# Side-chain swaps in a nanobody designed against a DivIVA domain-containing protein

The starting design is a 125-residue nanobody that sits against a DivIVA domain-containing protein from Catenulispora mainly through CDR3. All structures and outcomes here come from computational prediction, and none has been measured in an assay.

Target sequence: MDMADETARDLADWLLQEHARLPKRRYGSRRYVATDVIAFVGEVAARLYRGDLPETSWVRTTRFRTTTDLHSGYRMQPADELLSELQGRLAVARGGTDLAPGATTMIMRTERAGFRTTRNGGYDFQEVDMFLDQVIETLSQGQRPGAVPTFTRSRRGYATRDVDAFAEELRAYGSADPDYMSGP

Starting nanobody: QVQLVESGGGSVQAGGSLRLSCAASGTIYSLGAMGWFRQAPGKEREGVAALNRFDGSTYYADSVKGRFTVSLDNAKNTVYLQMNSLKPEDTALYYCAAKRFLASDLLDPRIYSYWGQGTQVTVSA

Folding the sequences together gives this model.
Amino acid sequence: MDMADETARDLADWLLQEHARLPKRRYGSRRYVATDVIAFVGEVAARLYRGDLPETSWVRTTRFRTTTDLHSGYRMQPADELLSELQGRLAVARGGTDLAPGATTMIMRTERAGFRTTRNGGYDFQEVDMFLDQVIETLSQGQRPGAVPTFTRSRRGYATRDVDAFAEELRAYGSADPDYMSGP
Amino acid sequence: QVQLVESGGGSVQAGGSLRLSCAASGTIYSLGAMGWFRQAPGKEREGVAALNRFDGSTYYADSVKGRFTVSLDNAKNTVYLQMNSLKPEDTALYYCAAKRFLASDLLDPRIYSYWGQGTQVTVSA
Repeated sequence: MDMADETARDLADWLLQEHARLPKRRYGSRRYVATDVIAFVGEVAARLYRGDLPETSWVRTTRFRTTTDLHSGYRMQPADELLSELQGRLAVARGGTDLAPGATTMIMRTERAGFRTTRNGGYDFQEVDMFLDQVIETLSQGQRPGAVPTFTRSRRGYATRDVDAFAEELRAYGSADPDYMSGP
Repeated sequence: QVQLVESGGGSVQAGGSLRLSCAASGTIYSLGAMGWFRQAPGKEREGVAALNRFDGSTYYADSVKGRFTVSLDNAKNTVYLQMNSLKPEDTALYYCAAKRFLASDLLDPRIYSYWGQGTQVTVSA
């Protein structure tokens, strides 16, 4: 067993331990369907035990069904935090760059942006989608997001207020420098 | 990237059934939505049925509700369109489509990035 296989095995052990500690609920707020989370964690662990390091993009784009019914489900915030930590550890194990604080959270948020569409004047669908692709690529490489482009307007497009709100959130993330924004 | 290949088209009499298949390959885990679209000669491409892969929600054009069902294979490599009670106006070239990022109107063909080559469905009176 070489050192790469030991690293993958250690990551699998960590993942299974953390998964076992995730809080579950049977009612109340919206939750991830437990069987979806279990299946995903199991697949990741199985690959890791074989010495196969999954692509971070696969983990980042994974989606779970949600429920509000009387079924067992994982609380979403702790599960999302585990997935974010898994992405970071995978990036290191694969020889990638450690991500900046909050980068994995922003990447997951970008994947799930989900803008409304309009027929009354919006931003071009393809230009916006290309921009979101670039944001994820840039953040995945440990870089700060670039400038938000001016999108072409079209009769059918993404609602400008949704895209503009996301762009403002991205700018706020990009301007947050721990040294410059020091405190409390 | 993503490759989509449709199959299962053909000719049927009105009232008949067909099941279309869309085999996806490549980075399919990054897809947020998949759907079925159709285009009759001289008409614009229109949404038929779509599936949100995040929460499993399905969406249907009013003209096909109750007759068509979209579903995802458990292996997550194939999306199906079960078409029952077919009518002559269902005659069209049917396309499978997919996109990475979710949007609010999954039946709008203009939002989709990946497309198959299409499969012909013909419904005779």

Numbering is sequential along each chain, not by an antibody scheme, and residues belong to the binder unless assigned to the target.

In CDR3, F101 lies against target E111, D129, L132, D133 and I136. R100 forms salt bridges with target E111 and D133, close to the like charge of target R60, while K99 pairs with target D129 and hydrogen-bonds to target Y158. S104 bonds to the target backbone at F115 and T117. R110 and I111 rest on target F125, with R110 near target R156. From the other loops, S30 touches target T61, and F54 meets target R63 and the backbone of target R65. Each mutant is made from, and compared with, the best design so far, called the reference.

1. L31Y with R100Y gives a large predicted loss. The mutant cannot be placed reliably on the target. Since L31 has no stable contact to lose, removal of the R100 salt bridges is the likelier cause, although a bulkier residue at 31 could contribute.

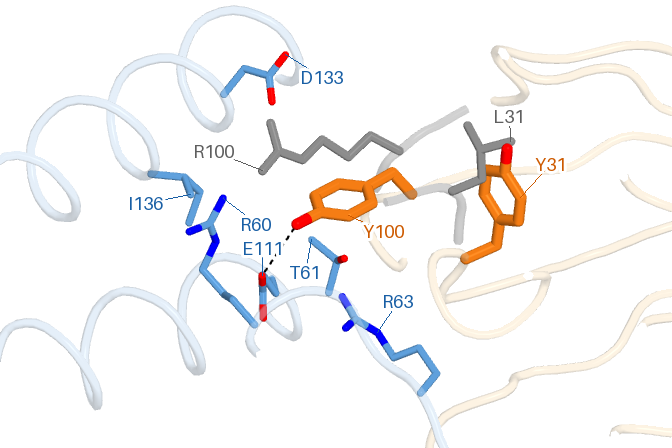
R100Y and L31Y, with old side chains in gray, new ones in orange, and target residues including T61, E111 and D133 in blue. Dashes in these pictures mark polar contacts in a single prediction; the text counts only contacts that most of the models share.

2. R100S with R110E is predicted to be deleterious. Serine keeps none of the arginine's contacts, the pose shifts, and F54 leaves target R63. E110 turns a like-charge encounter with target R156 into a salt bridge, which looks favorable but apparently cannot offset the loss at 100.

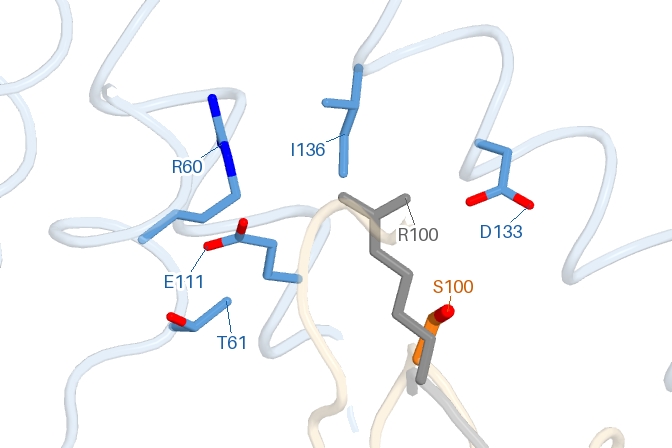
R100S beside target R60, E111 and D133.

3. With S30D and R100M, predicted binding is sharply reduced, and no dependable pose emerges. Methionine is long but lacks the charge that suits target E111 and D133. A penalty from aspartate beside target T61 cannot be excluded.

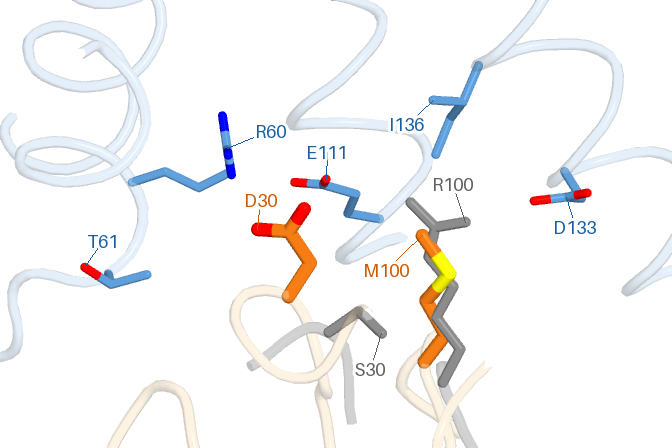
R100M and S30D with target T61, E111 and D133.

4. F101W with D108N is predicted to be strongly deleterious. The modelled complex is too uncertain to read. In the reference, D108 only grazes target F125 and R156, whereas F101 is extensively engaged, suggesting that the larger indole fits its site poorly.

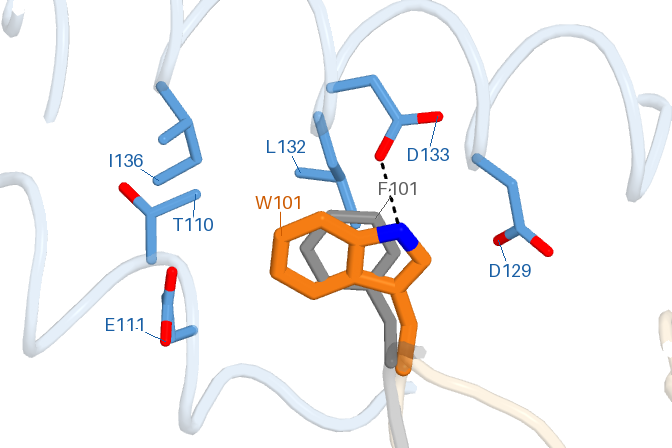
F101W among target E111, L132, D133 and I136.

5. Y29F with F101I brings a large predicted loss, again without a trustworthy pose. Y29 only brushes target T61, so suspicion falls on position 101. Isoleucine is hydrophobic, but its short, branched shape may not cover target L132 and I136 as a flat ring does.

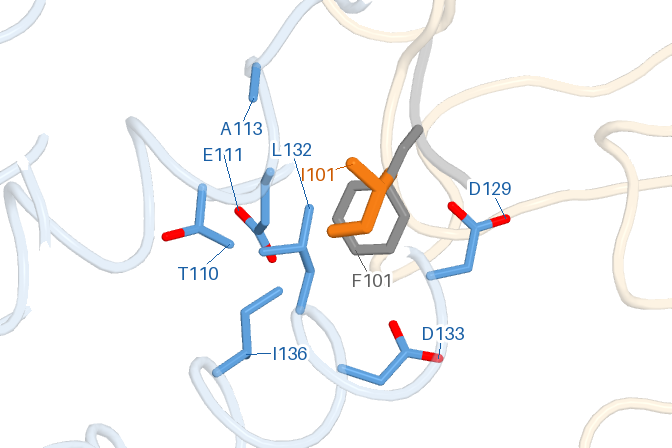
F101I among target D129, L132 and I136.

6. For K99R with F101H, predicted binding is greatly reduced. R99 preserves the lysine's links to target D129 and Y158. H101 hydrogen-bonds to target D133 but no longer lies against target E111 or I136, and R100 loses its bridge to target E111. The smaller, more polar ring is the probable cause.

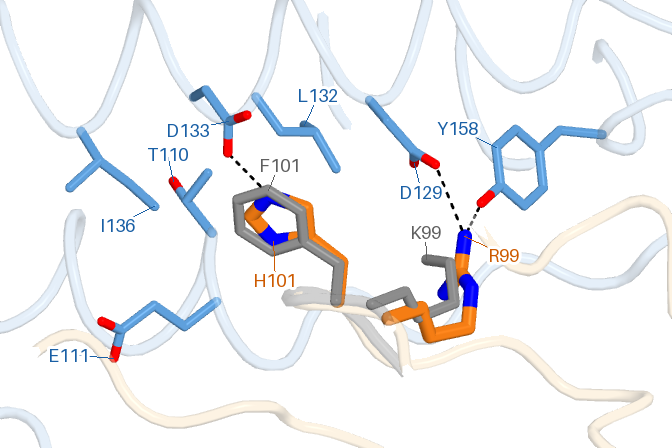
F101H and K99R with target D129, L132, D133 and Y158.

7. S30V with D55G is predicted to be neutral. Position 30 lets go of target T61, and position 55 loses a marginal contact with target R65. In a shifted pose, F54 moves from target R63 to target E111, and L102 gains a backbone hydrogen bond with target G114. These changes may balance, and neither swap is kept.

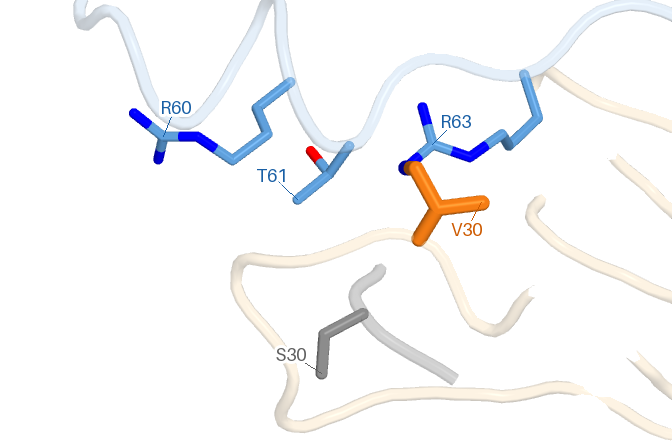
S30V near target R60, T61 and R63.

8. S30Y with F54L leaves predicted binding essentially unchanged, so the reference stays. Y30 finds no lasting partner. L54 still touches target R63 and adds target R112, but loses the backbone bond to target R65. R100 also gives up its bridge to target E111, which suggests that this one pairing is dispensable while that with target D133 remains.

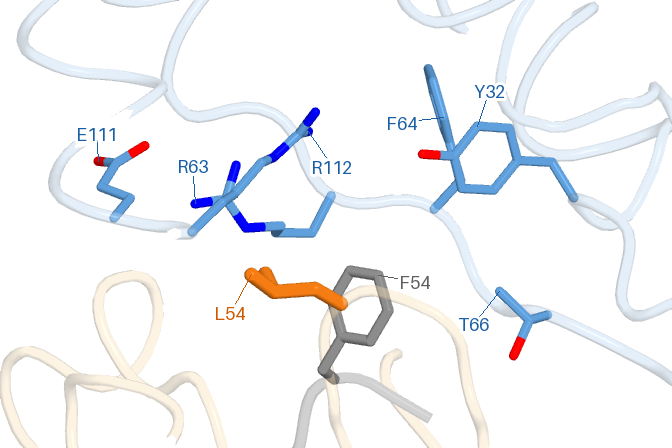
F54L near target R63, E111 and R112.

9. R100L with S104L produces a large predicted loss, and no reliable placement is found. The leucines can supply neither the salt bridges of R100 nor a side-chain hydrogen bond to the backbone of target T117. Either deficit could matter.

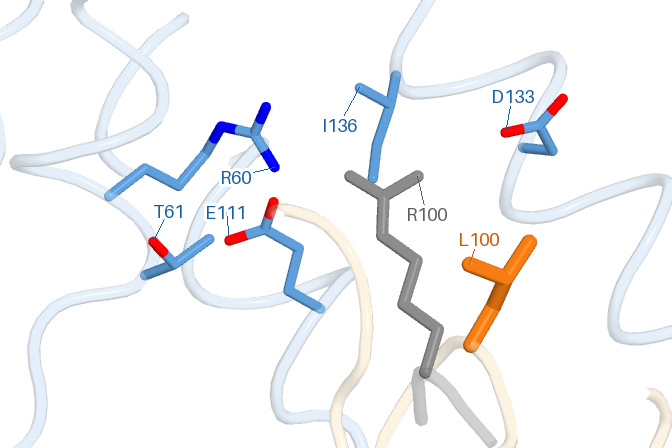
R100L beside target E111, D133 and I136.

10. F54Y with R100Y is predicted to be highly deleterious. Y54 lies against target R63 and R112, while Y100 only skims target E111. Leucine at 54 makes the same contacts in the neutral eighth mutant, so the missing charge at 100 is the more plausible explanation.

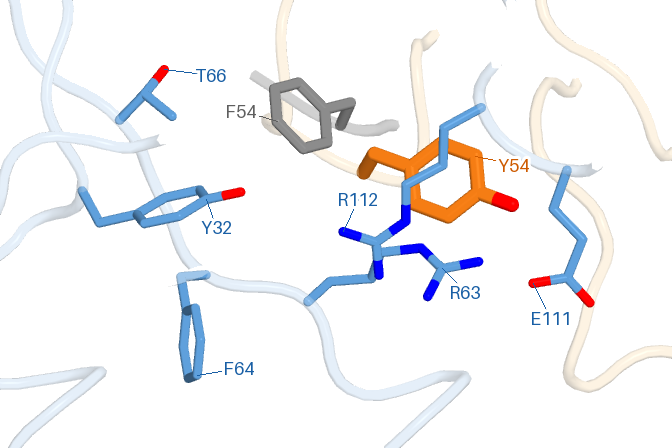
F54Y near target R63, E111 and R112.

11. With S57E and L102I, predicted binding is about the same. Previously unengaged, position 57 now forms a salt bridge with target R30. I102 touches target R112 and makes backbone hydrogen bonds with target E111 and G114, where leucine had only glancing contacts. The added contacts do not explain the flat outcome, and the starting design remains the reference.

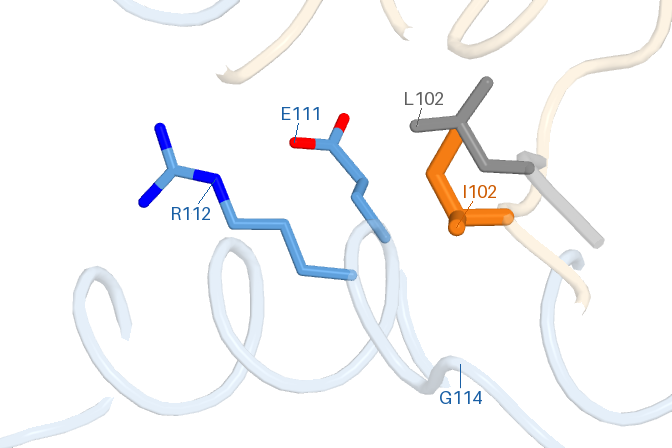
L102I with target E111, R112 and G114.

12. F54W with R110E yields a predicted gain, and both swaps enter the reference. Position 54 trades target R63 and R65 for packing against target E111 and R112. Position 110 leaves target F125 and pairs with target R156, which it previously faced with a like charge. D105 also bridges to target R156, D108 bridges to target R119, and K99 settles against target Y158. Charge reversal plausibly lets the acidic side of CDR3 engage this basic patch. The E110 bridge also appears in the second mutant, but here R100 is intact. Neither swap is tested alone, so the credit cannot be divided.

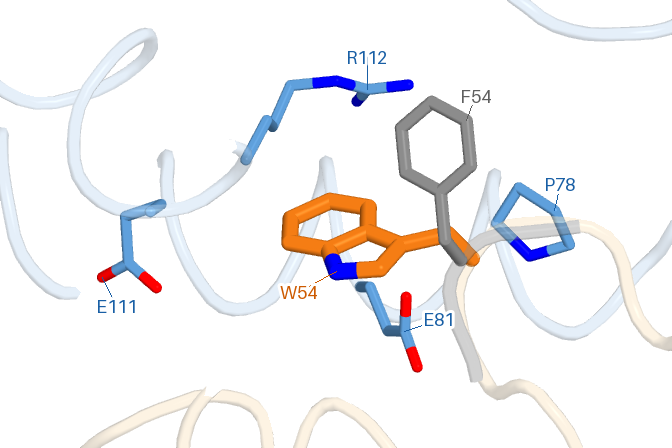
F54W near target E111 and R112, with the old binder laid onto the new pose.

13. S104R with I111V reduces predicted binding relative to the new reference. Valine retains the contact with target F125. Like serine, R104 lies against target R116, but it bonds to the target backbone at G114 and F115 instead of T117. The pose shifts, and the bridges from D105 to target R156 and from D108 to target R119 disappear. A long, cationic side chain at 104 may displace the loop.

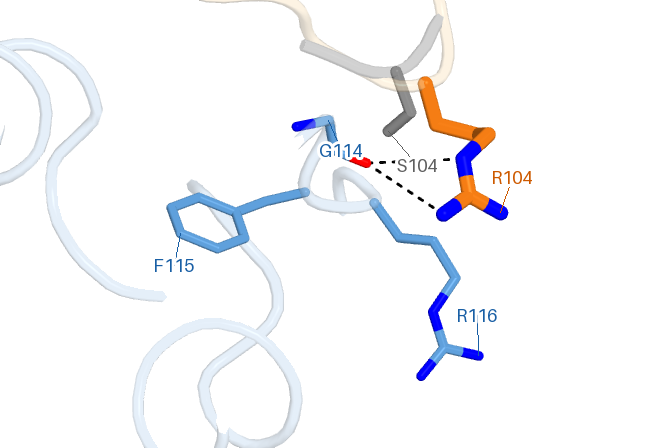
S104R with target G114, F115 and R116, the old binder overlaid on the new pose.

14. A103P with S104R results in a predicted loss. Proline, like alanine, makes only faint contact. R104 again lacks the bond to target T117 and now brings its charge close to target R116. As the pose moves, D105 parts from target R156 and R100 from target E111. Two losses sharing S104R implicate that swap without isolating it.

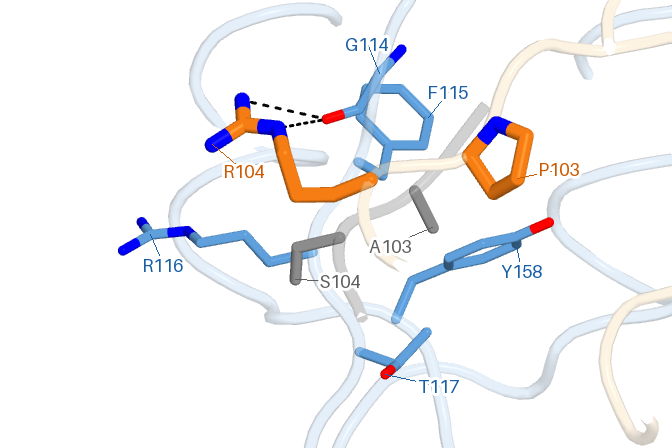
S104R and A103P with target F115, R116 and T117.

15. L102G with A103P is predicted to be severely deleterious, leaving no credible pose. Both original residues touch the target only lightly, around its F115, so lost contacts explain little. A flexible glycine next to a constrained proline may alter the backbone that presents R100 and F101.

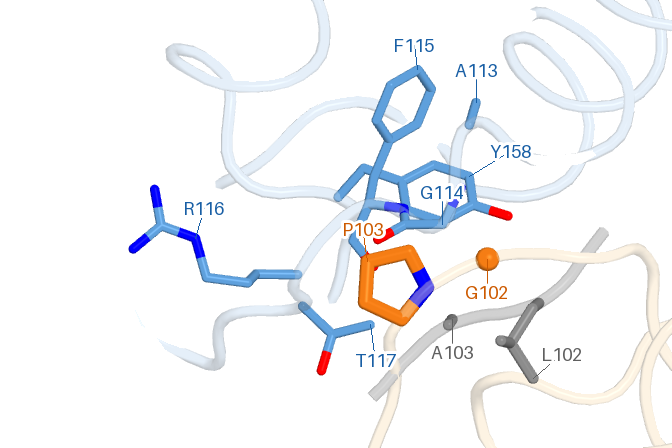
A103P and L102G near target G114, F115 and Y158, with the mutant laid onto the earlier pose.

16. With K99R and S104N, predicted binding is improved, and this mutant becomes the reference. N104 keeps the serine's contacts with target R116 and the backbone of target T117, and adds a hydrogen bond to that threonine's side chain. R99 still bonds to target Y158 but loses its packing there and the bridge to target D129. The amide's extra bond is a reasonable explanation, though the gain belongs to the pair.

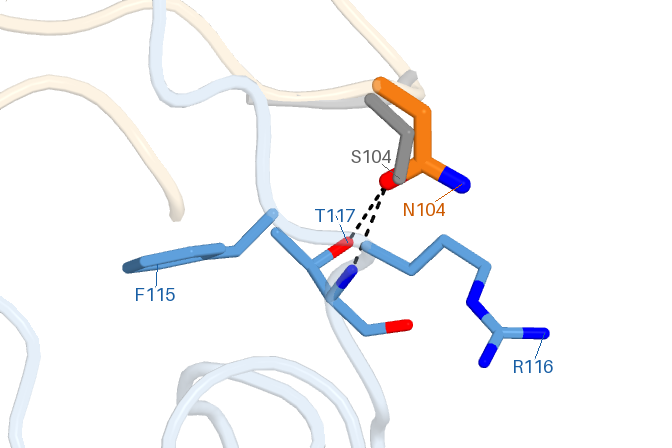
S104N with target F115, R116 and T117, the old binder overlaid on the new pose.

17. N104Y with D108E causes a large predicted loss. Tyrosine stays against target R116 but exchanges both bonds to target T117 for a backbone bond with target F115. E108 holds target R156 but not target R119, and D105 loses target R156. New contacts, including a bridge from R99 to target D129, apparently fail to compensate for the disrupted polar network.

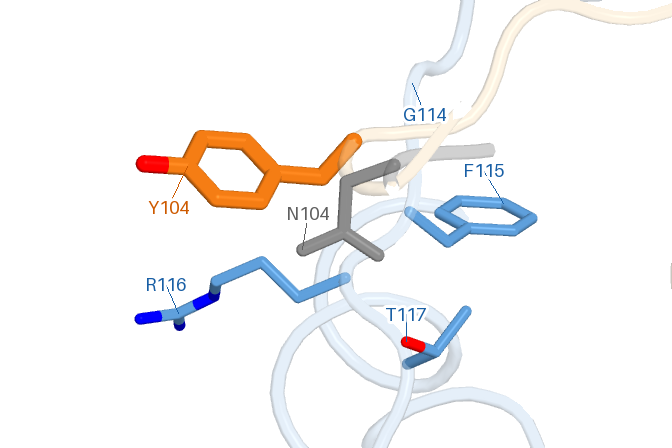
N104Y beside target F115, R116 and T117.

18. For S57D with A103F, predicted binding is greatly reduced, and the nanobody's placement becomes uncertain. S57 scarcely reaches target R30, and an acid is tolerated at 57 in the eleventh mutant. A103 lies close to target G114, F115, T117 and Y158, where there is probably too little room for a phenyl ring.

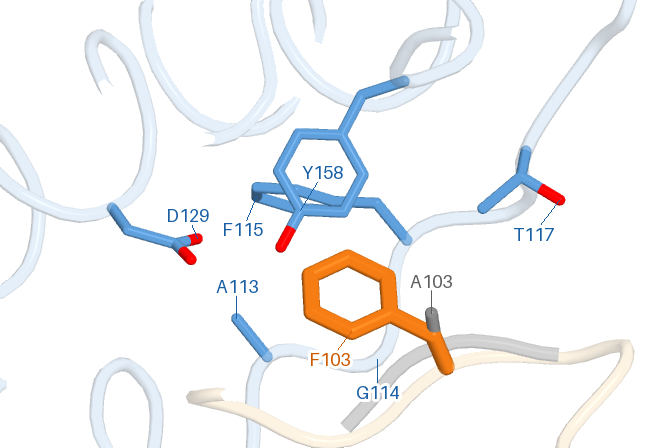
A103F near target F115, T117 and Y158, with the mutant laid onto the earlier pose.

The best design overall is the sixteenth mutant, carrying F54W, K99R, S104N and R110E. It shows a large predicted gain over the start, and its interface is modelled with confidence.

Final nanobody: QVQLVESGGGSVQAGGSLRLSCAASGTIYSLGAMGWFRQAPGKEREGVAALNRWDGSTYYADSVKGRFTVSLDNAKNTVYLQMNSLKPEDTALYYCAARRFLANDLLDPEIYSYWGQGTQVTVSA

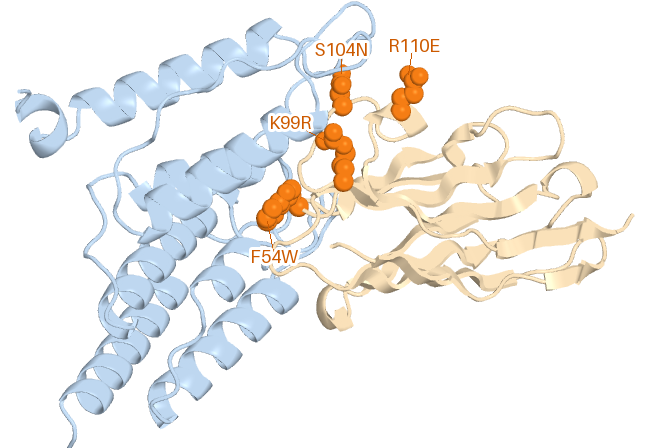
The final complex, with the target in pale blue, the binder in pale orange and side chains that differ from the start as orange spheres.

Against this target, the predictions favor an interface carried by CDR3. At its center are arginine at 100, facing target E111 and D133, and phenylalanine at 101, against the helical surface around target L132 and I136. Every mutant that alters either has reduced predicted binding, though each carries a second swap. Position 104 is best served by a compact polar side chain that bonds to target T117, and the acids D105, D108 and E110 complement the basic patch of target R119 and R156. In support, lysine or arginine at 99 bonds to target Y158, I111 covers target F125, and W54 rests on target R63 and E111 in the final model. Positions 30, 55 and 57 appear more permissive.

The predictions argue against removing the charge at 100, changing the size or polarity of the ring at 101, introducing glycine and proline at 102 and 103, and adding bulk at 103 or a large side chain at 104. They favor preserving the central anchor while matching the charges and hydrogen-bonding groups beside it, since additional contacts alone do not ensure a predicted gain.